The starting design was a 113-residue nanobody (VHH) that sat with all three CDR loops against a helical face of the flagellar protein FliT from Pseudoalteromonas.

Target sequence: MVDIDGLFVKLDDATKAIEQEEYGKAQEGIVAISELLHAIEQHQWVEHQEKMVRFEQAFRTLLTQVAQAKEQTKDQLGTFRRNTGKLKAYRANL

Starting nanobody: DVQLQASGGGSVQAGGSLRLSCVASQNILNMLSMGWYRQVPGSQRERVALIGIYTIDYAGSVEGRFTISRDNAKNSIYLQMNNLKPEDSAVYYCRALYNGVYWGQGTQVTVSS

Here is the predicted structure of the unmutated complex.
Amino acid sequence: MVDIDGLFVKLDDATKAIEQEEYGKAQEGIVAISELLHAIEQHQWVEHQEKMVRFEQAFRTLLTQVAQAKEQTKDQLGTFRRNTGKLKAYRANL
Amino acid sequence: DVQLQASGGGSVQAGGSLRLSCVASQNILNMLSMGWYRQVPGSQRERVALIGIYTIDYAGSVEGRFTISRDNAKNSIYLQMNNLKPEDSAVYYCRALYNGVYWGQGTQVTVSS
């Protein structure tokens, strides 16, 4: 099971890296977050729905900040959009 | 666009306290981070305190003396500065990271010995 609060800590770490202009560290953080998002089970998405909505908004904002700087960031944005489709499906079926 | 308005600066004697405020024009729940930077003439702005979604980070020189906080209802962040020292004298700037980087107007803090 993925630690949902840990996702927010990793997002804050990536944000701090951007603020220090350490874009390589930010990219490593984005990759790590993307891998964890793939590992989240369906029951965790439902159980933590409000947190996941907030996380999706924050992660999208983070990816947008770095999207125009690097090709790998654009790839992570595409991956994140595919993963957030799961949340939308669950929200529509509740 | 995000507009940030900082206030609360002033003059105090060493050992005194001040509280800085920063009001945002946008919902601060949408920000990736907010924080305070300071600048002495002739130097680069230096980070003082950052507040992310879950975590807070302080510069070592102010840790234990300064406290950053957030009031979502007032769309504001604060910097409580205790046990002020002359080396804390600077222009303090509020900063937000959202869909870009946004800076507030500076507020002067002057600490006399």
């Amino acid at each position: 099971m993925v630690d949902i609060d840990g996702l927010f800590v990793k997002l804050d770490d990536a944000t701090k890296a951007i603020e220090q202009e350490e874009y390589g560290k930010a990219q490593e953080g984005i990759v790590a977050i993307s891998e964890l998002l793939h590992a989240i089970e369906q029951h965790q998405w439902v159980e933590h729905q409000e947190k996941m909505v907030r996380f999706e908004q924050a992660f999208r904002t983070l990816l947008t900040q770095v999207a125009q700087a690097k090709e790998q960031t654009k790839d992570q944005l595409g991956t994140f959009r595919r993963n957030t489709g799961k949340l939308k499906a669950y929200r529509a079926n509740l | 666009d995000v507009q940030l308005q900082a206030s609360g600066g002033g003059s105090v004697q060493a050992g005194g306290s001040l509280r800085l405020s920063c009001v945002a024009s946008q919902n601060i729940l949408n920000m990736l981070s907010m924080g305070w930077y300071r600048q002495v003439p002739g130097s680069q702005r230096e980070r003082v305190a950052l507040i992310g979604i879950y975590t807070i980070d302080y510069a070592g020189s102010v840790e234990g003396r300064f406290t950053i906080s957030r009031d979502n209802a007032k769309n504001s962040i604060y910097l409580q500065m205790n046990n002020l020292k002359p080396e804390d004298s600077a222009v303090y700037y509020c900063r937000a990271l959202y869909n870009g980087v946004y800076w507030g107007q500076g507020t002067q803090v002057t600490v006399s010995s």

Numbering runs sequentially along each chain, not by an antibody scheme. In CDR1, Leu32 rested on the target's Ala58, Thr61 and Leu62. CDR2 covered target Phe8 and Asp12, CDR3 reached target Gln65, and the binder's Ser33, Tyr37 and Arg95 converged on target Glu19. All structures and changes in binding here came from computation, not experiment.

## Variant 1

Changing the binder's isoleucine 53 to glutamine gave a predicted gain. This CDR2 residue kept its packing against target Phe8 and its backbone hydrogen bond to Asp12, and added hydrogen bonds to target Arg54, which binder Leu29 released. A side chain able to both pack and hydrogen-bond probably suited this partly polar spot. The variant became the working design.

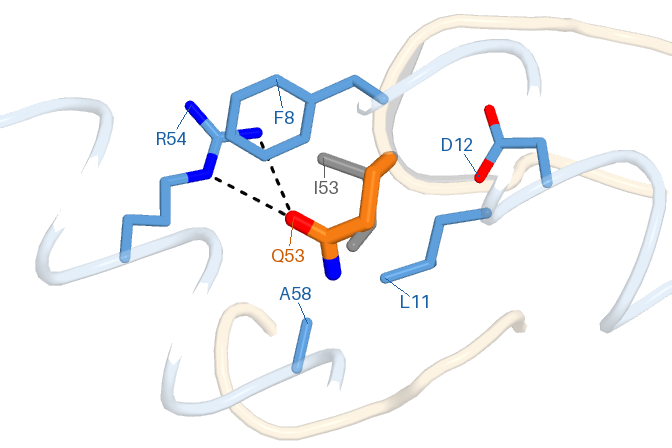
Isoleucine 53 (gray) to glutamine (orange), with target Phe8, Asp12 and Arg54 in blue. Throughout, dashed lines are the polar contacts of just the one model drawn; the text follows the consensus of the predictions, so the two can differ.

## Variant 2

With arginine 95 changed to glycine, the nanobody was predicted to bind more weakly. The CDR3 arginine had formed a salt bridge with target Glu19, which glycine cannot do. Binder Ser33 and Leu97 also lost hold of that glutamate, suggesting that the surrounding cluster had loosened. Arginine stayed.

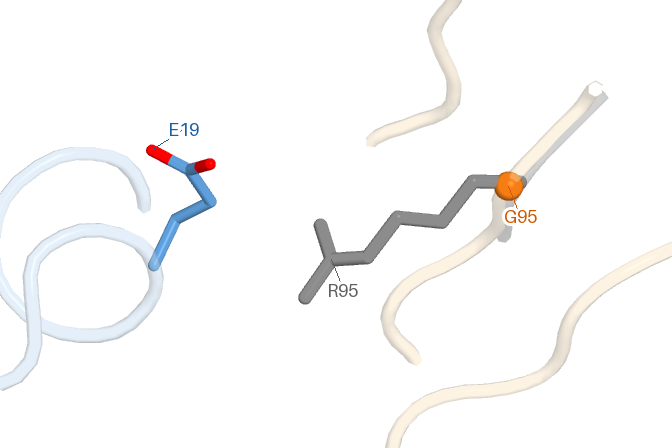
Arginine 95 to glycine, beside target Glu19.

## Variant 3

Leucine 32 to lysine was predicted to be severely damaging. Leucine had nestled against target Ala58, Thr61 and Leu62, a largely nonpolar patch where burying a charge would probably be costly. The variant could not be placed reliably, so its contacts were unknown.

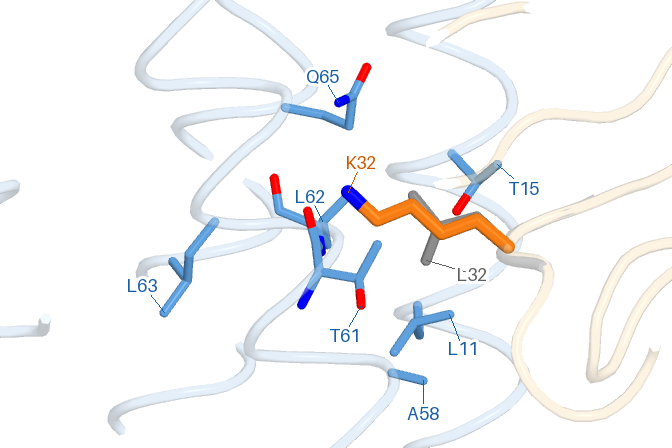
Leucine 32 to lysine, overlaid on the earlier pose near target Ala58, Thr61 and Leu62.

## Variant 4

Serine 33 to glycine, in CDR1, produced a predicted loss. Removing the hydroxyl removed a hydrogen bond to target Glu19, and the binder's Leu97 and Tyr98 lost packing too. Small as it is, the serine seemed to help seat this part of the interface.

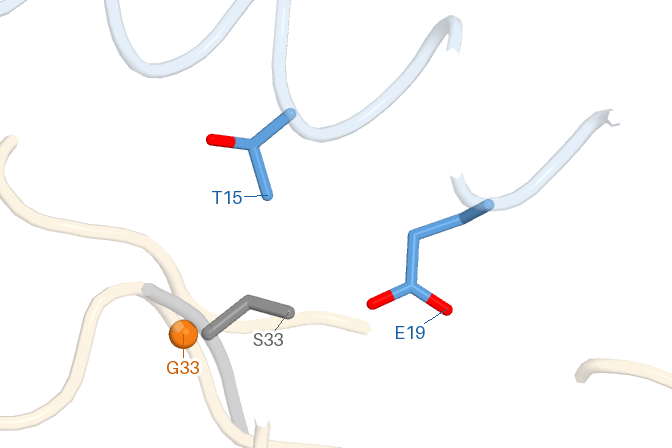
Serine 33 to glycine, with target Thr15 and Glu19.

## Variant 5

Asparagine 30 to arginine was predicted to be beneficial and was carried forward. The CDR1 asparagine had hydrogen-bonded to target Gln57, whereas arginine found no lasting partner, so the contacts did not explain the improvement.

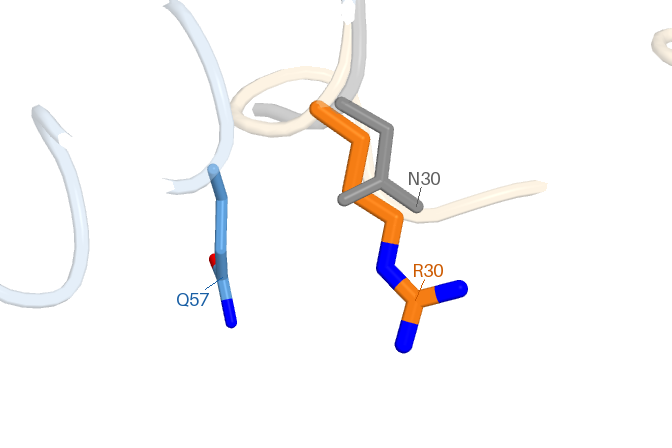
Asparagine 30 to arginine, near target Gln57.

## Variant 6

Leucine 32 to glutamine, glycine 52 to valine and glycine 100 to glutamate together brought a large predicted loss. The two glycines had only grazed target Asp12 and Gln65, respectively, and no dependable pose emerged for their replacements. A polar group on leucine's nonpolar patch was a plausible cause, but the three effects could not be separated.

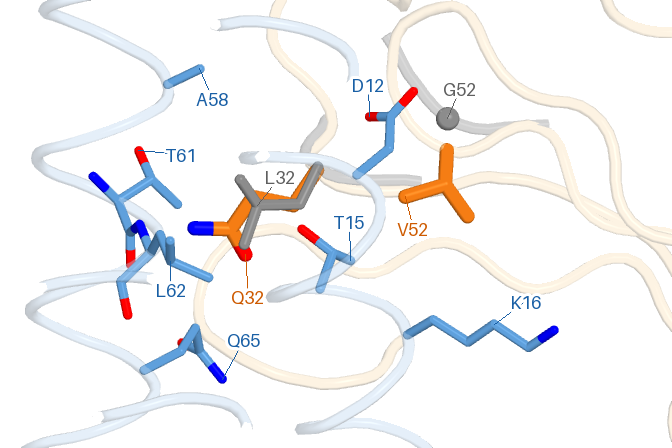
Leucine 32 to glutamine and glycine 52 to valine, overlaid on the earlier pose near target Asp12 and Leu62.

## Variant 7

Combining leucine 32 to isoleucine, tyrosine 54 to threonine and leucine 97 to phenylalanine was far inferior by the score. The original residues had packed around target Leu62, Phe8 and Glu19, respectively, so side chains in all three loops were reshaped at once. The resulting placement was too uncertain to show which mattered.

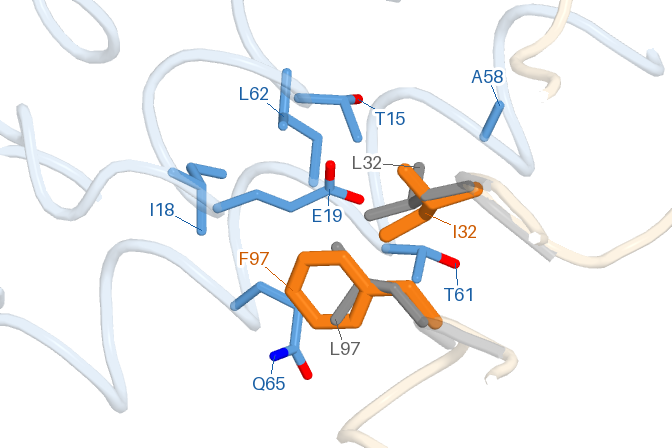
Leucine 32 to isoleucine and leucine 97 to phenylalanine, overlaid on the earlier pose near target Glu19, Leu62 and Gln65.

## Variant 8

A variant carrying methionine 31 to phenylalanine, glycine 52 to tyrosine and tyrosine 98 to leucine was predicted to bind more tightly. Where glycine had hardly reached the target, Tyr52 lay across its Asp12, Thr15, Lys16 and Glu19 and hydrogen-bonded to the last, although binder Thr55 lost some packing. Position 31 made no persistent contact either way, and position 98 traded packing on target Thr61 for a backbone hydrogen bond to Gln65. This comparison alone could not assign credit, and all three edits entered the working design.

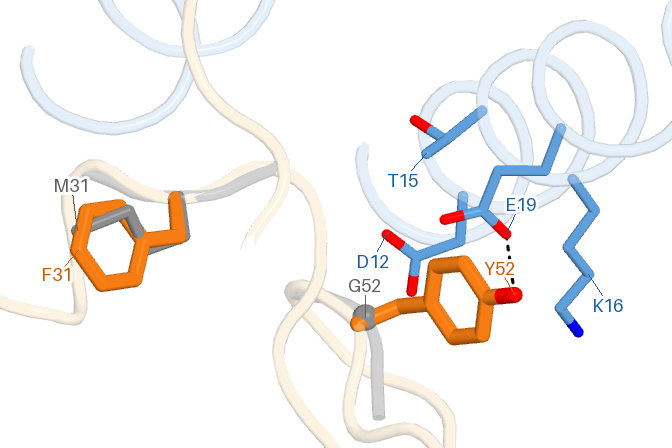
Glycine 52 to tyrosine and methionine 31 to phenylalanine, with target Asp12, Thr15, Lys16 and Glu19.

## Variant 9

Tyrosine 52 to phenylalanine was predicted to be strongly deleterious. The hydroxyl that had bonded to target Glu19 was gone, and the nanobody shifted, putting the ring against target Ile30, Ser34 and Leu63. A large, wholly nonpolar group may have been a poor match for the charged surface that tyrosine had covered.

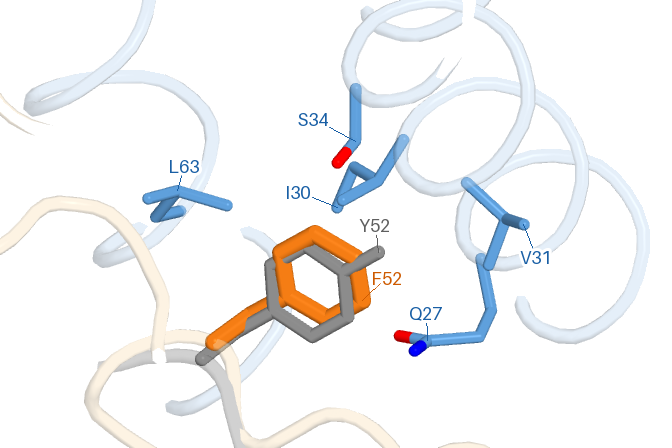
Tyrosine 52 to phenylalanine, with the earlier binder overlaid on the variant's pose near target Ile30, Ser34 and Leu63.

## Variant 10

Reverting tyrosine 52 to glycine led to a predicted loss. Only a glancing contact with target Asp12 remained at this position, though binder Thr55 recovered its packing. Because Phe31 and Leu98 were still present, this isolated the tyrosine as a contributor in its own right.

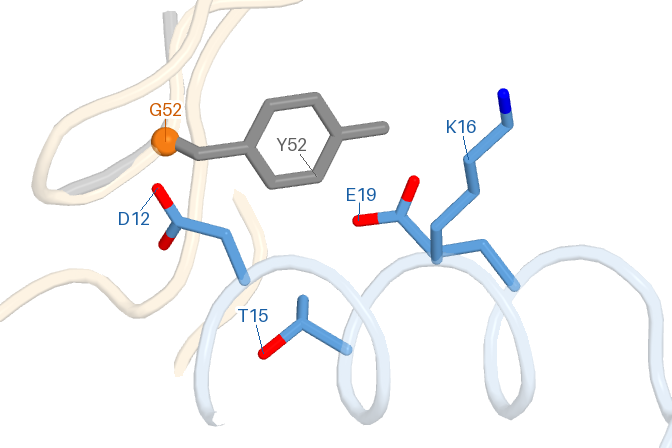
Tyrosine 52 to glycine, facing target Asp12, Thr15, Lys16 and Glu19.

## Variant 11

Tyrosine 52 to histidine, arginine 95 to methionine and leucine 97 to asparagine were predicted to be neutral as a set. Histidine kept most of tyrosine's packing and a hydrogen bond to target Glu19. Methionine gave up the salt bridge, while Asn97 added hydrogen bonds to target Glu19 and Gln65, perhaps compensating. The working design was unchanged.

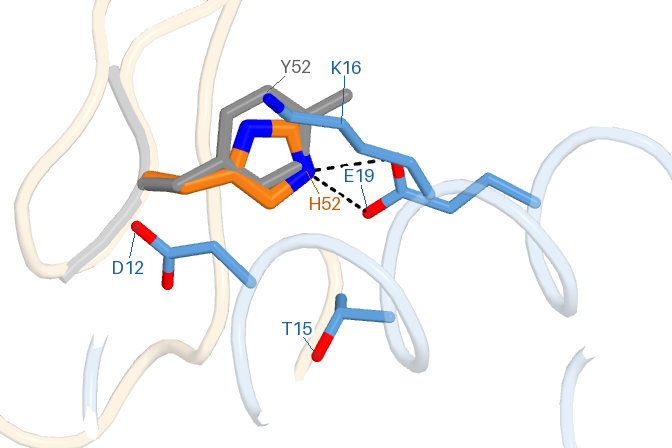
Tyrosine 52 to histidine, against target Asp12, Thr15, Lys16 and Glu19.

## Variant 12

With tyrosine 52 changed to leucine, glutamine 53 to isoleucine and asparagine 99 to phenylalanine, the nanobody was predicted to bind much more weakly. The three positions lost their hydrogen bonds to target Glu19, Arg54 and Gln65, respectively. All the new side chains found packing, Phe99 on target Thr61 and Thr64, but this and some new contacts elsewhere apparently could not make up the difference.

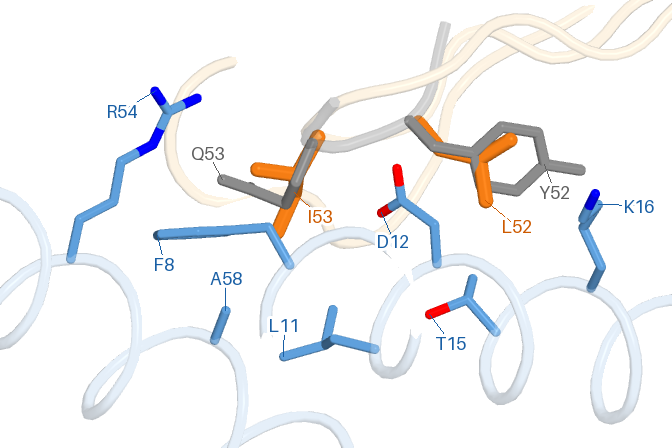
Glutamine 53 to isoleucine and tyrosine 52 to leucine, with target Phe8, Asp12, Lys16 and Arg54.

## Variant 13

Leucine 29 to tyrosine was inferior by the score. The CDR1 leucine had only brushed target Arg54, and tyrosine made no stable contact. The pose moved and binder Asn99 lost its backbone bond to target Gln65, suggesting that bulk at the rim could disturb other loops.

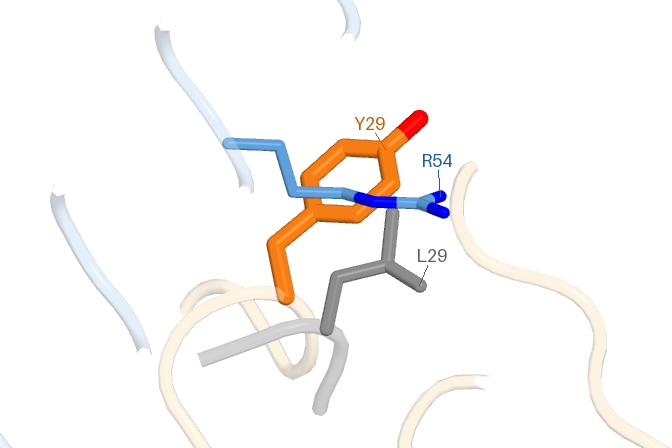
Leucine 29 to tyrosine, near target Arg54.

## Variant 14

Leucine 32 to phenylalanine caused a large predicted loss. The ring still met target Ala58, Thr61 and Leu62 and even reached Thr15. However, binder Ser33 lost its bond to target Glu19, and binder Gln53 lost its backbone bond to target Arg54 and its packing on Ala58. Fit probably mattered here beyond hydrophobicity, with the larger ring displacing its neighbours.

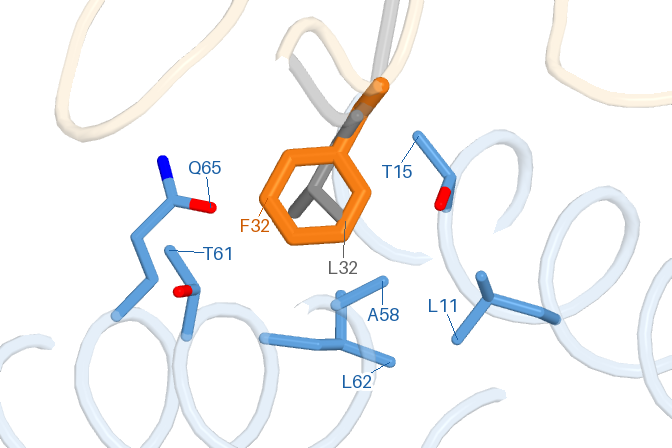
Leucine 32 to phenylalanine, among target Thr15, Ala58, Thr61 and Leu62.

## Variant 15

Glutamine 53 to threonine was predicted to be tolerated, with about no change. Threonine stayed on target Phe8 and gave up Arg54 and Ala58, but added a side-chain hydrogen bond to target Asp12. Binder Tyr54 lost its bond to target Asp5. An uncharged polar side chain seemed to serve with either partner, and the working design kept glutamine.

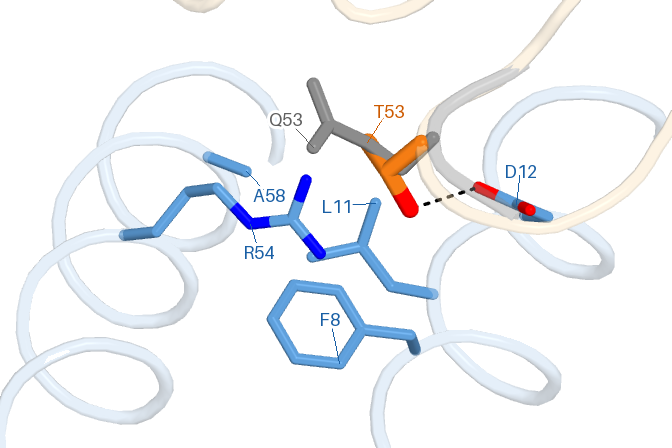
Glutamine 53 to threonine, with target Phe8, Asp12, Arg54 and Ala58.

## Variant 16

Together, leucine 32 to lysine, serine 33 to threonine and threonine 55 to tyrosine were predicted to be very damaging. The binder's Ser33 and Thr55 had hydrogen-bonded to target Glu19 and Asp12, and no trustworthy arrangement emerged after the edits. Lysine alone had already had a similar effect, so little could be learned about the other two.

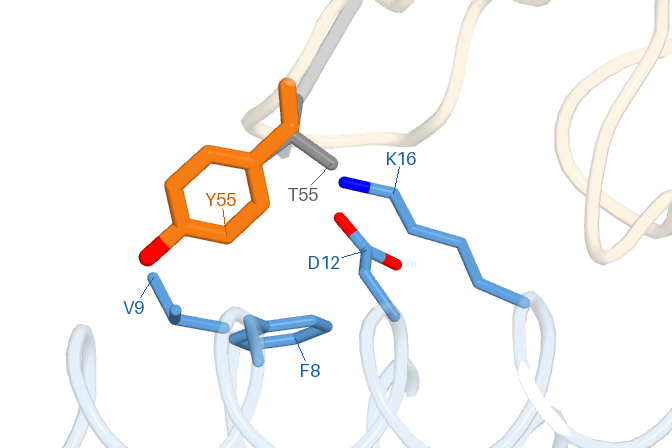
Threonine 55 to tyrosine, overlaid on the earlier pose near target Phe8, Val9, Asp12 and Lys16.

## Variant 17

Changing tyrosine 54 to tryptophan left the nanobody predicted to bind far more weakly. The CDR2 tyrosine had lain against target Asp5 and Phe8, hydrogen-bonding to Asp5 and, through its backbone, to Asp12. Tryptophan held no consistent contact, and the binder's Leu32 and Gln53 lost packing as the pose shifted. The bigger ring, lacking a hydroxyl, probably did not fit that site.

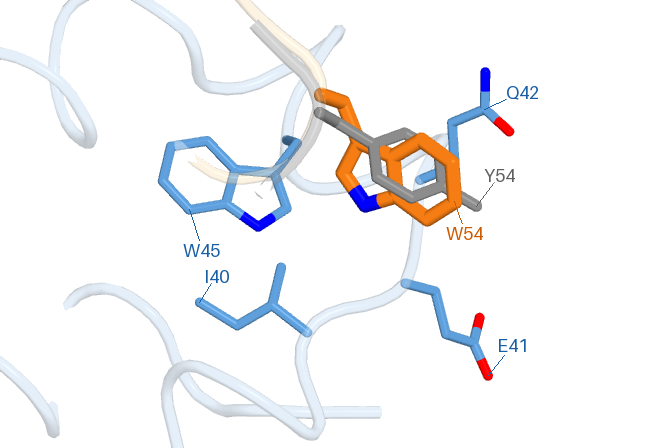
Tyrosine 54 to tryptophan, with the earlier binder overlaid on the variant's pose near target Ile40, Glu41, Gln42 and Trp45.

## Variant 18

Tyrosine 52 to alanine was predicted to be deleterious. The methyl group touched target Asp12 but fell short of Thr15, Lys16 and Glu19. Binder Leu50 and Thr55 picked up some packing, apparently too little to replace the ring and its hydrogen bond.

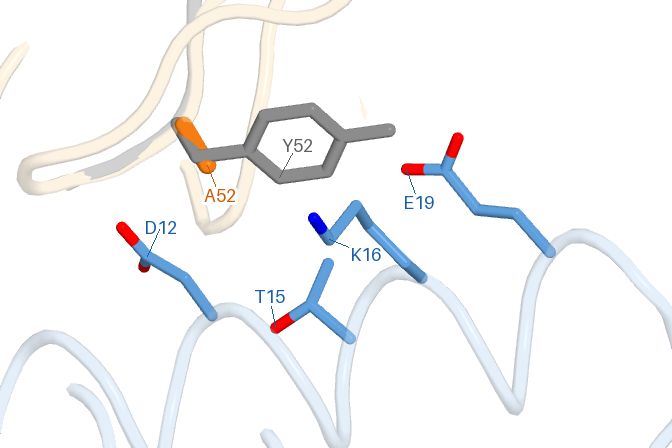
Tyrosine 52 to alanine, opposite target Asp12, Thr15, Lys16 and Glu19.

## Variant 19

Glutamine 53 to glutamate resulted in a predicted loss. Rather than pairing with target Arg54, glutamate ended up in a different pose, forming a salt bridge with target Lys51 while sitting close to the like-charged Asp5. A negative charge may have been unwelcome at the original site beside target Asp12.

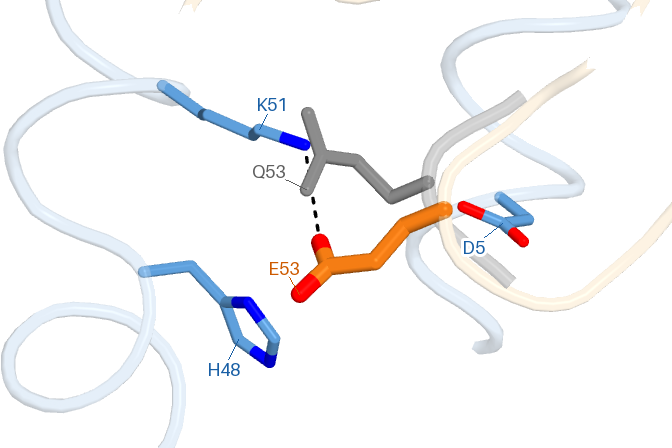
Glutamine 53 to glutamate, with the earlier binder overlaid on the variant's pose near target Asp5, His48 and Lys51.

## The final design and the target's preferences

The best design was variant 8, predicted to bind far more tightly than the start. It carried asparagine 30 to arginine, methionine 31 to phenylalanine, glycine 52 to tyrosine, isoleucine 53 to glutamine and tyrosine 98 to leucine.

Final sequence: DVQLQASGGGSVQAGGSLRLSCVASQNILRFLSMGWYRQVPGSQRERVALIYQYTIDYAGSVEGRFTISRDNAKNSIYLQMNNLKPEDSAVYYCRALLNGVYWGQGTQVTVSS

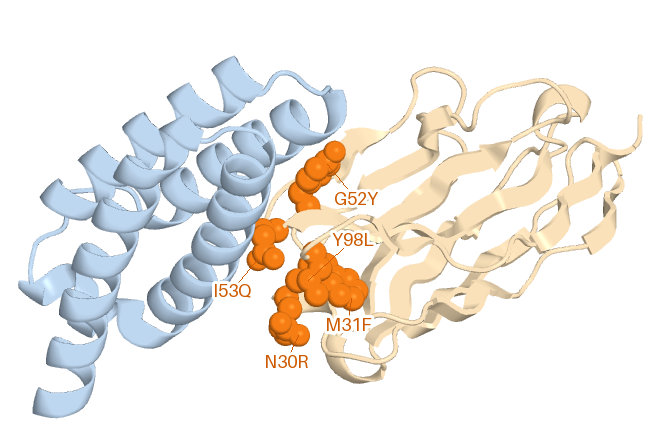
The final complex, with the target pale blue, the binder pale orange and side chains that differ from the start as orange spheres.

The predictions favored a binder with leucine at 32, fitted to the target's Ala58, Thr61 and Leu62, and a CDR2 that combined packing with hydrogen bonds. That meant tyrosine at 52 reaching target Glu19, uncharged glutamine or threonine at 53, and tyrosine at 54 against target Asp5 and Phe8. They also favored polar partners around target Glu19, supplied by binder Ser33 and Arg95, although a combination of His52, Met95 and Asn97 did about as well. The CDR3 backbone held target Gln65.

The edits to avoid, by these predictions, were lysine or phenylalanine at 32, a small or purely nonpolar residue at 52, a negative charge at 53, larger aromatics at 29 or 54, and glycine at 33 or 95.